# A minibinder against Erysipelothrix type III pantothenate kinase

The starting design is a 94-residue minibinder that lays its fourth strand alongside a strand of its target, type III pantothenate kinase from Erysipelothrix. All structures and changes in binding described here are computed predictions, and none has been checked by measurement.

Target sequence: MMNRLVISIGNTHTRWGFMHNGILKQFKIANVETVETVNRAITDSTTNFLTRFDSIKIASVVPSRTDHQIHLLEMFYLSAVDQVRLNDLQKVDFTAYEGLGIDRALIVHEVYRTTEDAAMVIDFGTAMTVNVVDKTGVFVGGTIVPGHQAMLNAMHISTAALPELLPECTPHDWLGDTTQSAMQSGTAFMIASYVNSLITTMATRFMPLSVVATGGGYKSIHSLVTANIEVIDDLILRSLLNYDAE

Starting design: SEFEKVITFVDEDGDTHFVYINGDGDVFVSTEDAETDNFEIYVLNERELRRFLDSLVENYPEVYDILRDYLAEHGDSDSAEETLDIFRDVLARH

This is the structural model for those sequences.
């Protein structure tokens, strides 16, 4: 039985994942670097079943933490850790785009690997990214804007009077009647309007087009999105589990 | 470093929370979402820990006894002294 541990080091969180009894177990870690603590949580979640990993794959957008994390994992699990690089993702041609982050490549690669058709993946993360692959498997580009929380944070940080807010799931109106409700409505409708127009425009250009959402920020605007979108919250971990299949 | 599970509780949403302390006095929380089986793991700083424990003792009265018993067994740890002082402060307020 092959047990692969997959790890994604992001700017805000590190995610661990593995398959257990046919279910992807996911652990989101904010500010813990120790492998021992995460392994204890794994052991507790599997009824003290001793977990062994035959393979460890890691992807990172945080270079300053990567080597140290690899070292700790190798020492604890006594297993080689492979860092996944862009050129390991052989189902999609990324050569036309300069400087693509491994996180963006992984999520679009997984969707293309499973559909073998044009796809747009929208990641509602710390930054909101759009990632498009055509039906021939060529990565054609995308967009990057601040995520919902980052938009609210920027207003608070950049002004004397605007409050610190968390995104709310469902604004009731385009127009707020307080500073807080105006900030909530403005950011939510700006994101949703962009997403709605983007999907309509790209579906015309790339027909047929699969549209997939991932990332925790989708929750705050999903009721304002009018198009049919598939949501895969564990997409980057699924990519790390499957990128080298077949 | 060594760590120990100190508190386990299930909240009103059905989520299971595991609270750990290590030999250095760092406090970790692991929360299992009852619906998704996803876990979130984080460390609490001093202010967050005080607020967290005050809320727990108020909402889950068995936590008072758990903290008291933990202090009786481990209350002389030098490396975790700051965290144990927080436990003492919380118990004194409740």
């Amino acid at each position: 039985m092959m047990n692969r541990l997959v790890i994604s080091i992001g700017n805000t969180h590190t995610r661990w994942g593995f398959m257990h009894n046919g279910i992807l177990k996911q652990f989101k870690i904010a500010n813990v670097e120790t492998v021992e603590t995460v392994n204890r949580a794994i052991t507790d979640s599997t009824t003290n079943f001793l977990t062994r990993f035959d393979s460890i794959k890691i992807a990172s957008v945080v270079p300053s933490r990567t080597d140290h994390q690899i070292h700790l994992l190798e020492m604890f699990y006594l297993s080689a850790v492979d860092q996944v690089r862009l050129n390991d993702l052989q189902k999609v041609d990324f050569t036309a785009y300069e400087g693509l982050g491994i996180d963006r490549a992984l999520i679009v690669h997984e969707v293309y690997r499973t559909t073998e058709d044009a796809a747009m993946v929208i990641d509602f993360g710390t930054a909101m990214t759009v990632n498009v692959v055509d039906k021939t498997g060529v990565f054609v580009g995308g967009t990057i804007v601040p995520g919902h929380q980052a938009m609210l944070n920027a207003m608070h940080i950049s002004t004397a009077a605007l409050p610190e807010l968390l995104p709310e799931c469902t604004p009731h109106d385009w127009l707020g009647d307080t500073t807080q409700s105006a900030m909530q409505s403005g950011t939510a409708f700006m994101i949703a309007s962009y997403v709605n127009s983007l999907i309509t425009t790209m579906a015309t250009r790339f027909m047929p087009l699969s549209v997939v959402a991932t990332g925790g920020g989708y929750k705050s605007i999903h009721s304002l999105v009018t198009a049919n979108i598939e949501v895969i919250d564990d997409l980057i971990l699924r990519s790390l589990l499957n990128y080298d299949a077949e | 470093s060594e760590f120990e599970k100190v508190i386990t509780f299930v909240d009103e949403d059905g989520d299971t929370h595991f609270v750990y302390i290590n030999g250095d006095g760092d406090v970790f929380v692991s929360t299992e979402d009852a619906e998704t089986d996803n876990f979130e793991i984080y460390v609490l700083n001093e202010r967050e820990l005080r607020r967290f424990l005050d809320s727990l003792v108020e909402n889950y009265p068995e936590v008072y006894d758990i903290l008291r018993d933990y202090l009786a067994e481990h209350g002389d740890s030098d490396s975790a002294e700051e965290t144990l002082d927080i436990f003492r402060d919380v118990l004194a307020r409740h």

The binder's Phe39 and Ile41 make backbone hydrogen bonds with the target's Gln26, Lys28 and Ala30, while their side chains rest against target Phe27 and a neighbouring helix. The binder's Phe3, Lys5, Tyr20 and Phe28 meet that helix around Thr37, Arg40 and Asp44.

## Round 1: Lys5 to Trp

Binder Lys5, in the first strand, forms a salt bridge with target Asp44. With Trp in its place, predicted binding is down against the starting design, which remains the incumbent.

The variant cannot be placed reliably on the target. The bulky indole may fit poorly beside this charged stretch of helix.

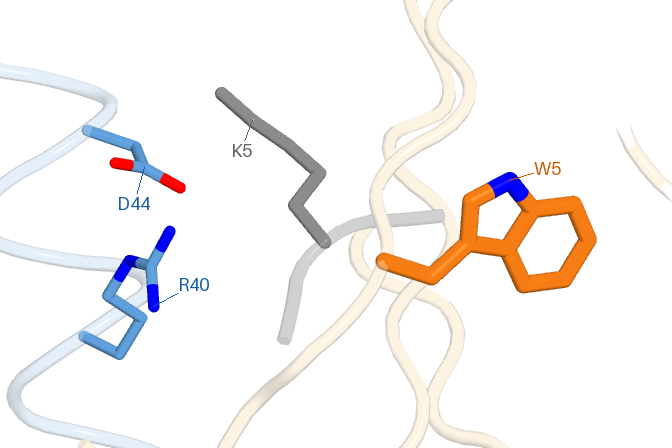
Lys5 to Trp, overlaid on the earlier pose near target Arg40 and Asp44, with the old side chain gray, the new one orange and target residues blue. The close-ups each come from a single predicted structure, whose polar contacts are dashed; the description keeps to bonds found in a majority of the models.

## Round 2: Ile41 to Tyr

Binder Ile41 pairs with the target strand and nestles against target Phe27, Ile29 and Val38. The predicted outcome of substituting Tyr is a loss of engagement, and the incumbent stands.

No dependable binding arrangement emerges. A long ring with a polar tip is probably too large for this hydrophobic recess.

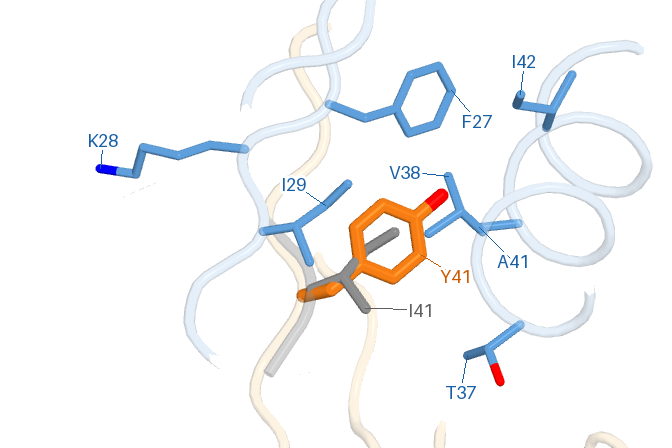
Ile41 to Tyr, overlaid on the earlier pose among target Phe27, Ile29, Val38 and Ala41.

## Round 3: Tyr20 to Glu and Phe39 to Ser

Binder Tyr20, in the second strand, leans on target Arg40 and hydrogen-bonds to Asp44, while binder Phe39 lies against target Phe27 and Ser45. The complex bearing Glu20 and Ser39 is predicted to be looser than the incumbent's, so neither is kept.

The binder's position becomes uncertain. Glu could repel Asp44 and Ser could leave Phe27 uncovered, but their effects cannot be separated.

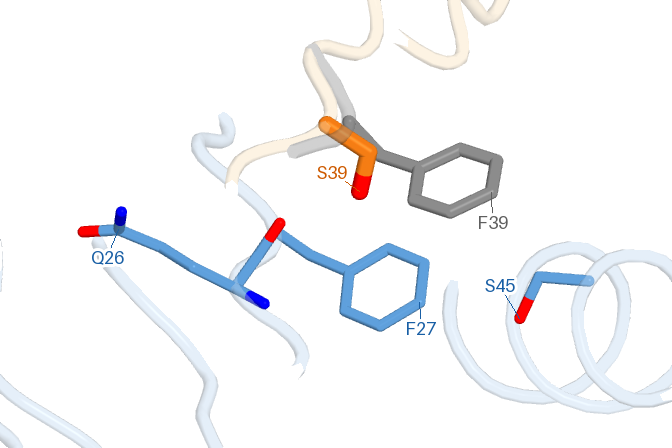
Phe39 to Ser, overlaid on the earlier pose beside target Gln26, Phe27 and Ser45.

## Round 4: Phe3 to Tyr

Phe3, in the binder's opening loop, touches target Glu36 and Thr37. With Tyr here, predicted binding is sharply up, and this variant becomes the incumbent.

Tyr3 keeps those contacts and adds packing and a backbone-mediated hydrogen bond with target Arg40, which binder Phe28 now reaches too. The hydroxyl plausibly gives the ring a polar anchor on the helix at no cost in packing.

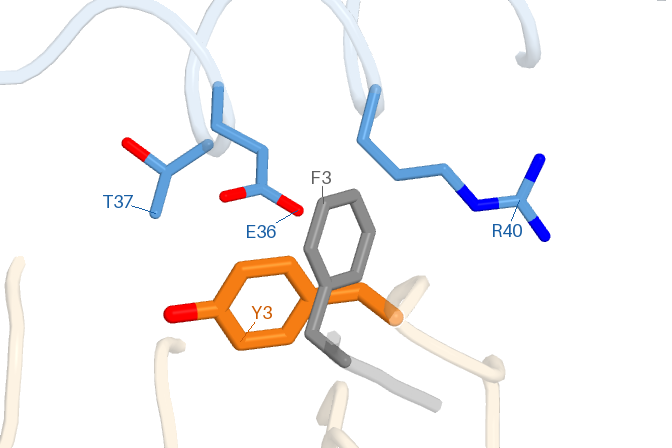
Phe3 to Tyr, with target Glu36, Thr37 and Arg40.

## Round 5: Ile7 to Leu and Val43 to Tyr

Ile7, in the binder's first strand, has no lasting target contact. Val43, in its fourth, touches target Val32 and makes a backbone hydrogen bond to Asn31. The computed outcome of the pair is improved engagement, and Leu7 and Tyr43 both join the incumbent.

Tyr43 lies across target Ile29, Val32 and Thr37 and hydrogen-bonds to Thr37. Binder Tyr3 loses its packing with Arg40, and binder Ile41 its backbone bond to Ala30. The larger ring's reach may outweigh these losses, although Leu7, still off the interface, could also contribute.

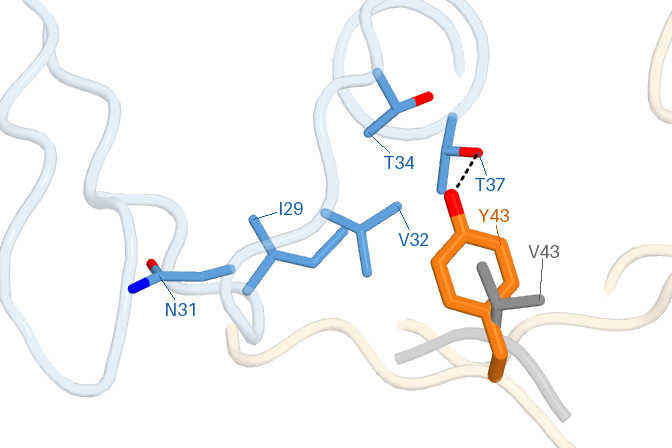
Val43 to Tyr, with target Ile29, Asn31, Val32 and Thr37.

## Round 6: Asp37 to Gly

Binder Asp37 sits in the fourth strand without consistently touching the target. The complex bearing Gly is predicted to be tighter, so Gly37 is carried forward.

Gly37 makes no stable contact either, and the salt bridge from binder Lys5 to target Asp44 disappears. The contacts do not explain the gain.

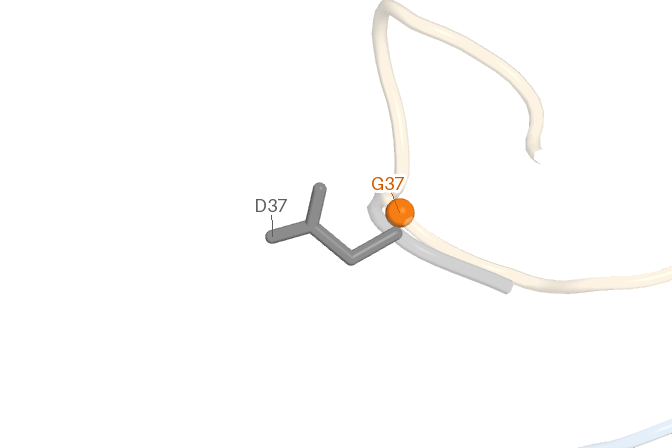
Asp37 to Gly, with no target residue near enough to draw.

## Round 7: Phe39 to Leu

Binder Phe39 bonds through its backbone to target Gln26 and Lys28 and covers Phe27 and Ser45. With Leu substituted, modelled binding is far below the incumbent's, and Phe stays.

Leu39 retains all the same partners, so lost contacts do not account for the drop. A broad, flat ring probably fits against Phe27 better than a branched aliphatic chain does.

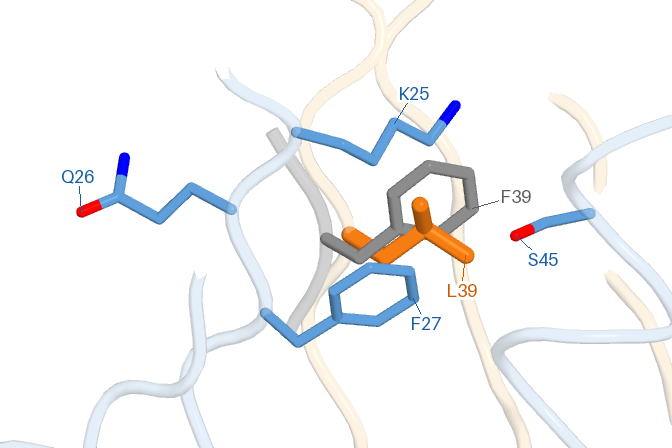
Phe39 to Leu, with target Lys25, Gln26, Phe27 and Ser45.

## Round 8: Ile41 to Phe

In the incumbent, Ile41 sits among the target's Phe27, Ile29, Val38 and Ala41. Substituting Phe brings a large predicted loss of engagement, and Ile is retained.

As with Tyr, the binder finds no convincing placement. Since Phe has no hydroxyl, the ring's size and shape look like the shared problem.

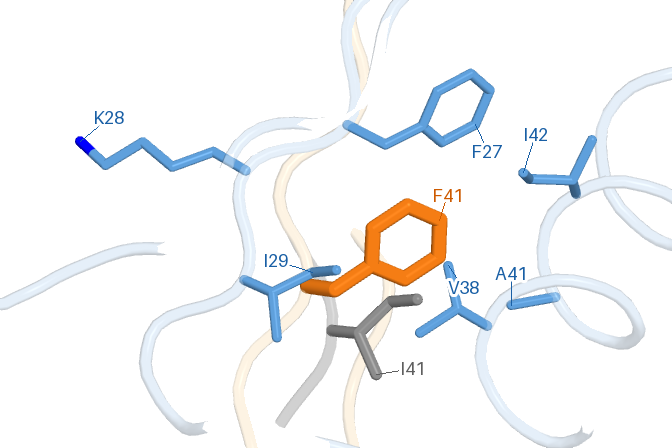
Ile41 to Phe, with target Phe27, Ile29, Val38 and Ala41.

## Round 9: Tyr20 to Arg and Tyr43 to Val

Binder Tyr20 rests on target Arg40 and Asp44, hydrogen-bonding to the latter, and binder Tyr43 does likewise with Val32 and Thr37. The complex bearing Arg20 and Val43 is expected to be much looser, leaving the incumbent unchanged.

Arg20 forms a salt bridge with Asp44 but brings its positive charge up against Arg40. Val43 recovers the backbone bond to target Asn31 while giving up the ring's contacts, and binder Tyr3 loses its bond to Arg40. Charge repulsion and reduced packing may both contribute.

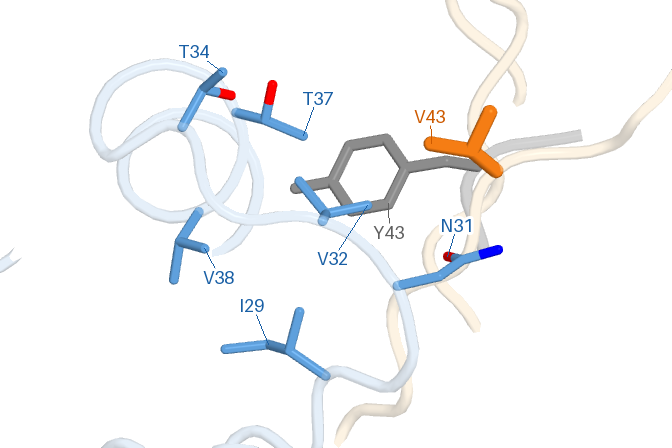
Tyr43 to Val, with target Asn31, Val32 and Thr37.

## Round 10: Lys5 to Pro and Ile66 to Ala

Binder Lys5 now simply rests against target Asp44, and Ile66, in the binder's second helix, has no regular target partner. With Pro5 and Ala66, predicted binding is steeply down, and both are set aside.

The modelled complex is too uncertain to assign contacts. Proline may disrupt the first strand, and the smaller Ala may loosen the binder's own packing, so the damage could be to the fold.

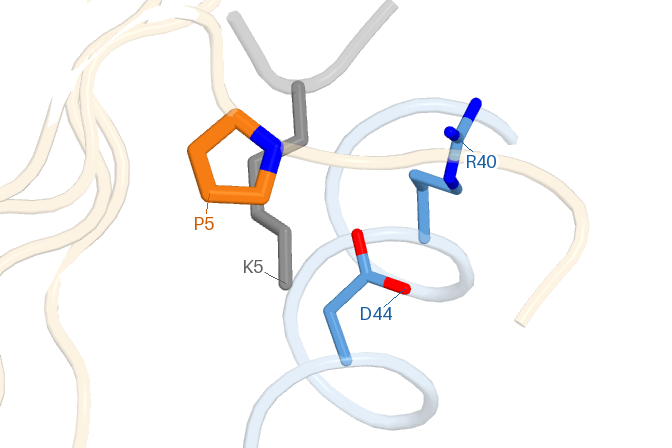
Lys5 to Pro, overlaid on the earlier pose near target Arg40 and Asp44.

## Round 11: Tyr3 to Asp

Binder Tyr3 lies against target Thr37 and has a backbone-mediated hydrogen bond with Arg40. The computed outcome of Asp here is a large loss of engagement, so Tyr remains.

Asp3 keeps a bond to Arg40, and binder Lys5 regains its salt bridge with Asp44, but the packing against Thr37 is gone. Together with round 4, this suggests that the site favors ring packing and hydrogen bonding in combination.

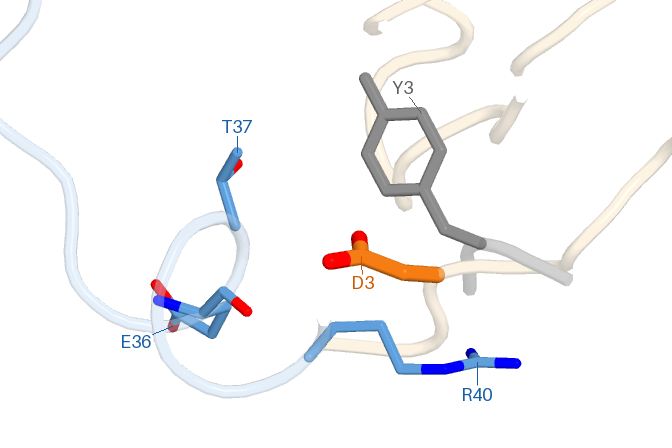
Tyr3 to Asp, with target Glu36, Thr37 and Arg40.

## Round 12: Asn38 to Tyr and Phe39 to Gln

On the binder's fourth strand, Asn38 touches target Gln26, and Phe39 covers Phe27 and Ser45. The complex bearing Tyr38 and Gln39 is predicted to be far looser, and the incumbent holds.

Strand pairing survives, and new polar links join binder Tyr38 to target Asp234, Gln39 to Ser45, and Glu32 to Lys25. Binder Ile41 loses touch with target Ala41. The added links apparently cannot replace the Phe ring, which agrees with round 7, though Tyr38 may share responsibility.

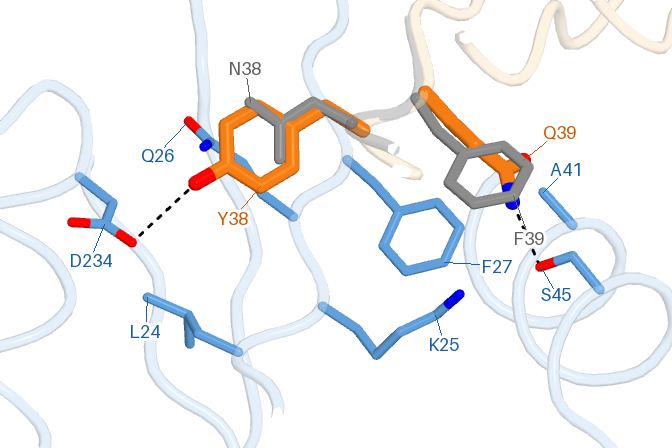
Asn38 to Tyr and Phe39 to Gln, with target Gln26, Phe27, Ser45 and Asp234.

## Round 13: Lys5 to Arg and Glu40 to Tyr

Binder Lys5 touches target Asp44, while Glu40, in the binder's fourth strand, lies along target Lys28 and forms a salt bridge with it. With Arg5 and Tyr40, predicted binding is down against the incumbent, and neither is adopted.

Arg5 only grazes Arg40 and Asp44. Tyr40 still meets Lys28 but cannot pair with its charge, and binder Ile41 parts from target Ala41. The missing salt bridge is a plausible cause, though it is not tested alone.

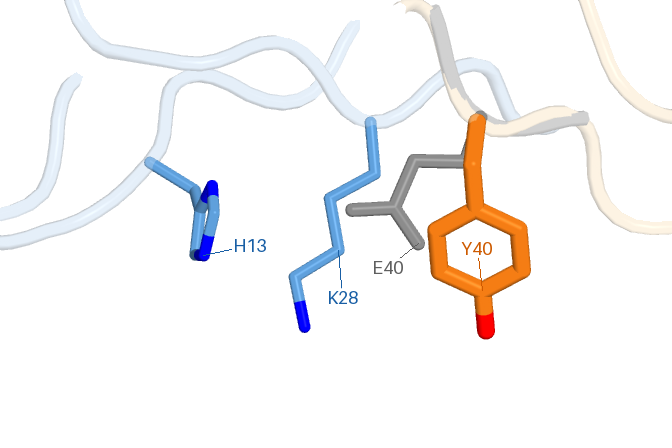
Glu40 to Tyr, with target His13 and Lys28.

## Round 14: Lys5 to Asn and Ile41 to Met

Binder Lys5 sits against target Asp44, and binder Ile41 fills the recess between the target's strand and helix. The modelled outcome of Asn5 with Met41 is a large loss of engagement, so the incumbent continues.

Asn5 scarcely reaches the helix, while Met41 keeps Ile's partners and restores the backbone bond to target Ala30. Binder Phe18 gains contact with Asp44, Tyr20 shifts its packing from Asp44 to Ala41, Asn38 leaves Gln26, and Tyr43 loses its bond to Thr37. The longer, flexible Met may reseat the binder, but Asn5 could matter too.

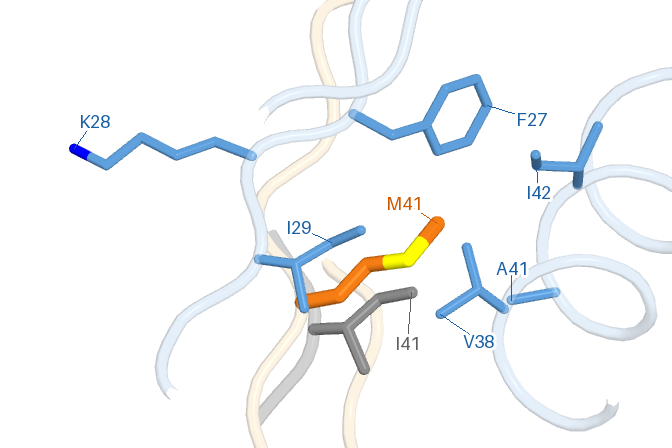
Ile41 to Met, with target Phe27, Ile29, Val38 and Ala41.

## Round 15: Phe28 to Asn

Phe28, in the binder's third strand, presses against target Thr37. The complex bearing Asn is expected to be much looser than the incumbent's, and Phe is kept.

Asn28 merely brushes Thr37. Binder Tyr3 loses its packing there, as Tyr20 does at Asp44, although binder Lys5 gains a salt bridge and Phe18 a contact with Asp44. The Phe28 ring probably both covers the helix and supports nearby aromatic side chains.

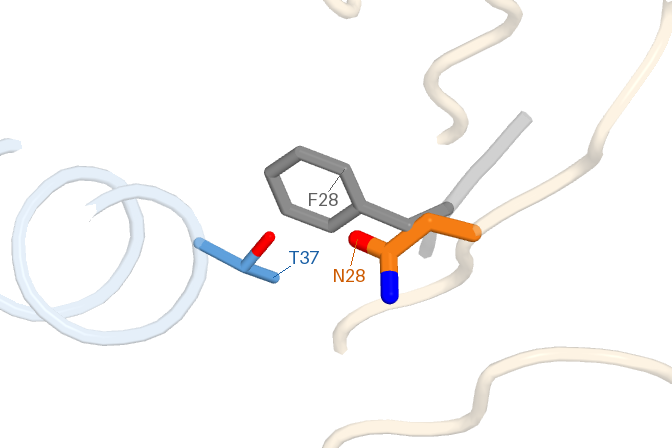
Phe28 to Asn, with target Thr37.

## Round 16: Ala72 to Phe

Ala72, in the binder's second helix, makes no sustained contact with the target. With Phe here, predicted binding is essentially flat, and the incumbent is retained.

Phe72 also stays off the interface, which probably explains why the added bulk matters little.

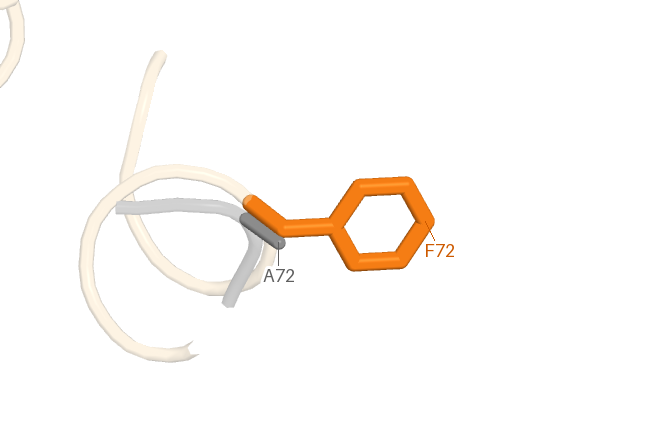
Ala72 to Phe, with no target residue close enough to show.

## The best design and what the target wants

The best design is the incumbent from round 6, which is predicted to bind far better than the start and has a confidently modelled interface. It carries Phe3 to Tyr, Ile7 to Leu, Asp37 to Gly and Val43 to Tyr.

Final design: SEYEKVLTFVDEDGDTHFVYINGDGDVFVSTEDAETGNFEIYYLNERELRRFLDSLVENYPEVYDILRDYLAEHGDSDSAEETLDIFRDVLARH

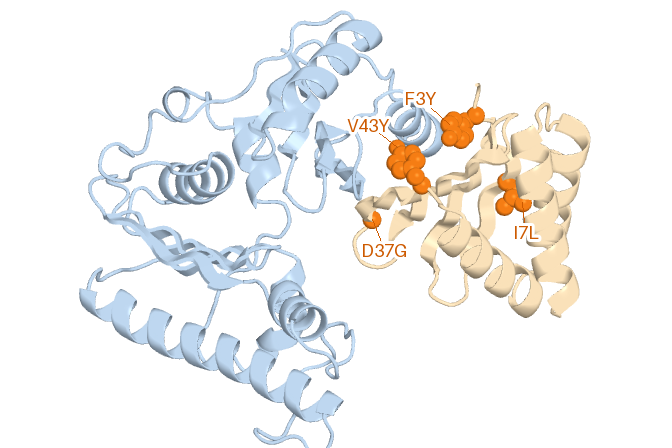
The whole final complex, with the target pale blue, the binder pale orange and side chains that differ from the start as orange spheres.

The predictions favor a binder strand paired with the target's Gln26 to Lys28, carrying an aromatic Phe at position 39 against target Phe27 and a compact, branched Ile at 41 in the hydrophobic recess. Over the target helix, they favor Phe at 28 on Thr37 and Tyr at 3, which both packs and hydrogen-bonds. Gly at binder position 37 is also preferred, for reasons the contacts leave open.

With less certainty, because these residues change only alongside others, the predictions favor binder Tyr43 bonded to target Thr37, Tyr20 spanning Arg40 and Asp44, and Glu40 opposite Lys28.

They disfavor rings at binder position 41, Trp in place of Lys at 5, and removal of the ring at 3, 28 or 39. In these models, extra hydrogen bonds and salt bridges do not make up for lost aromatic packing.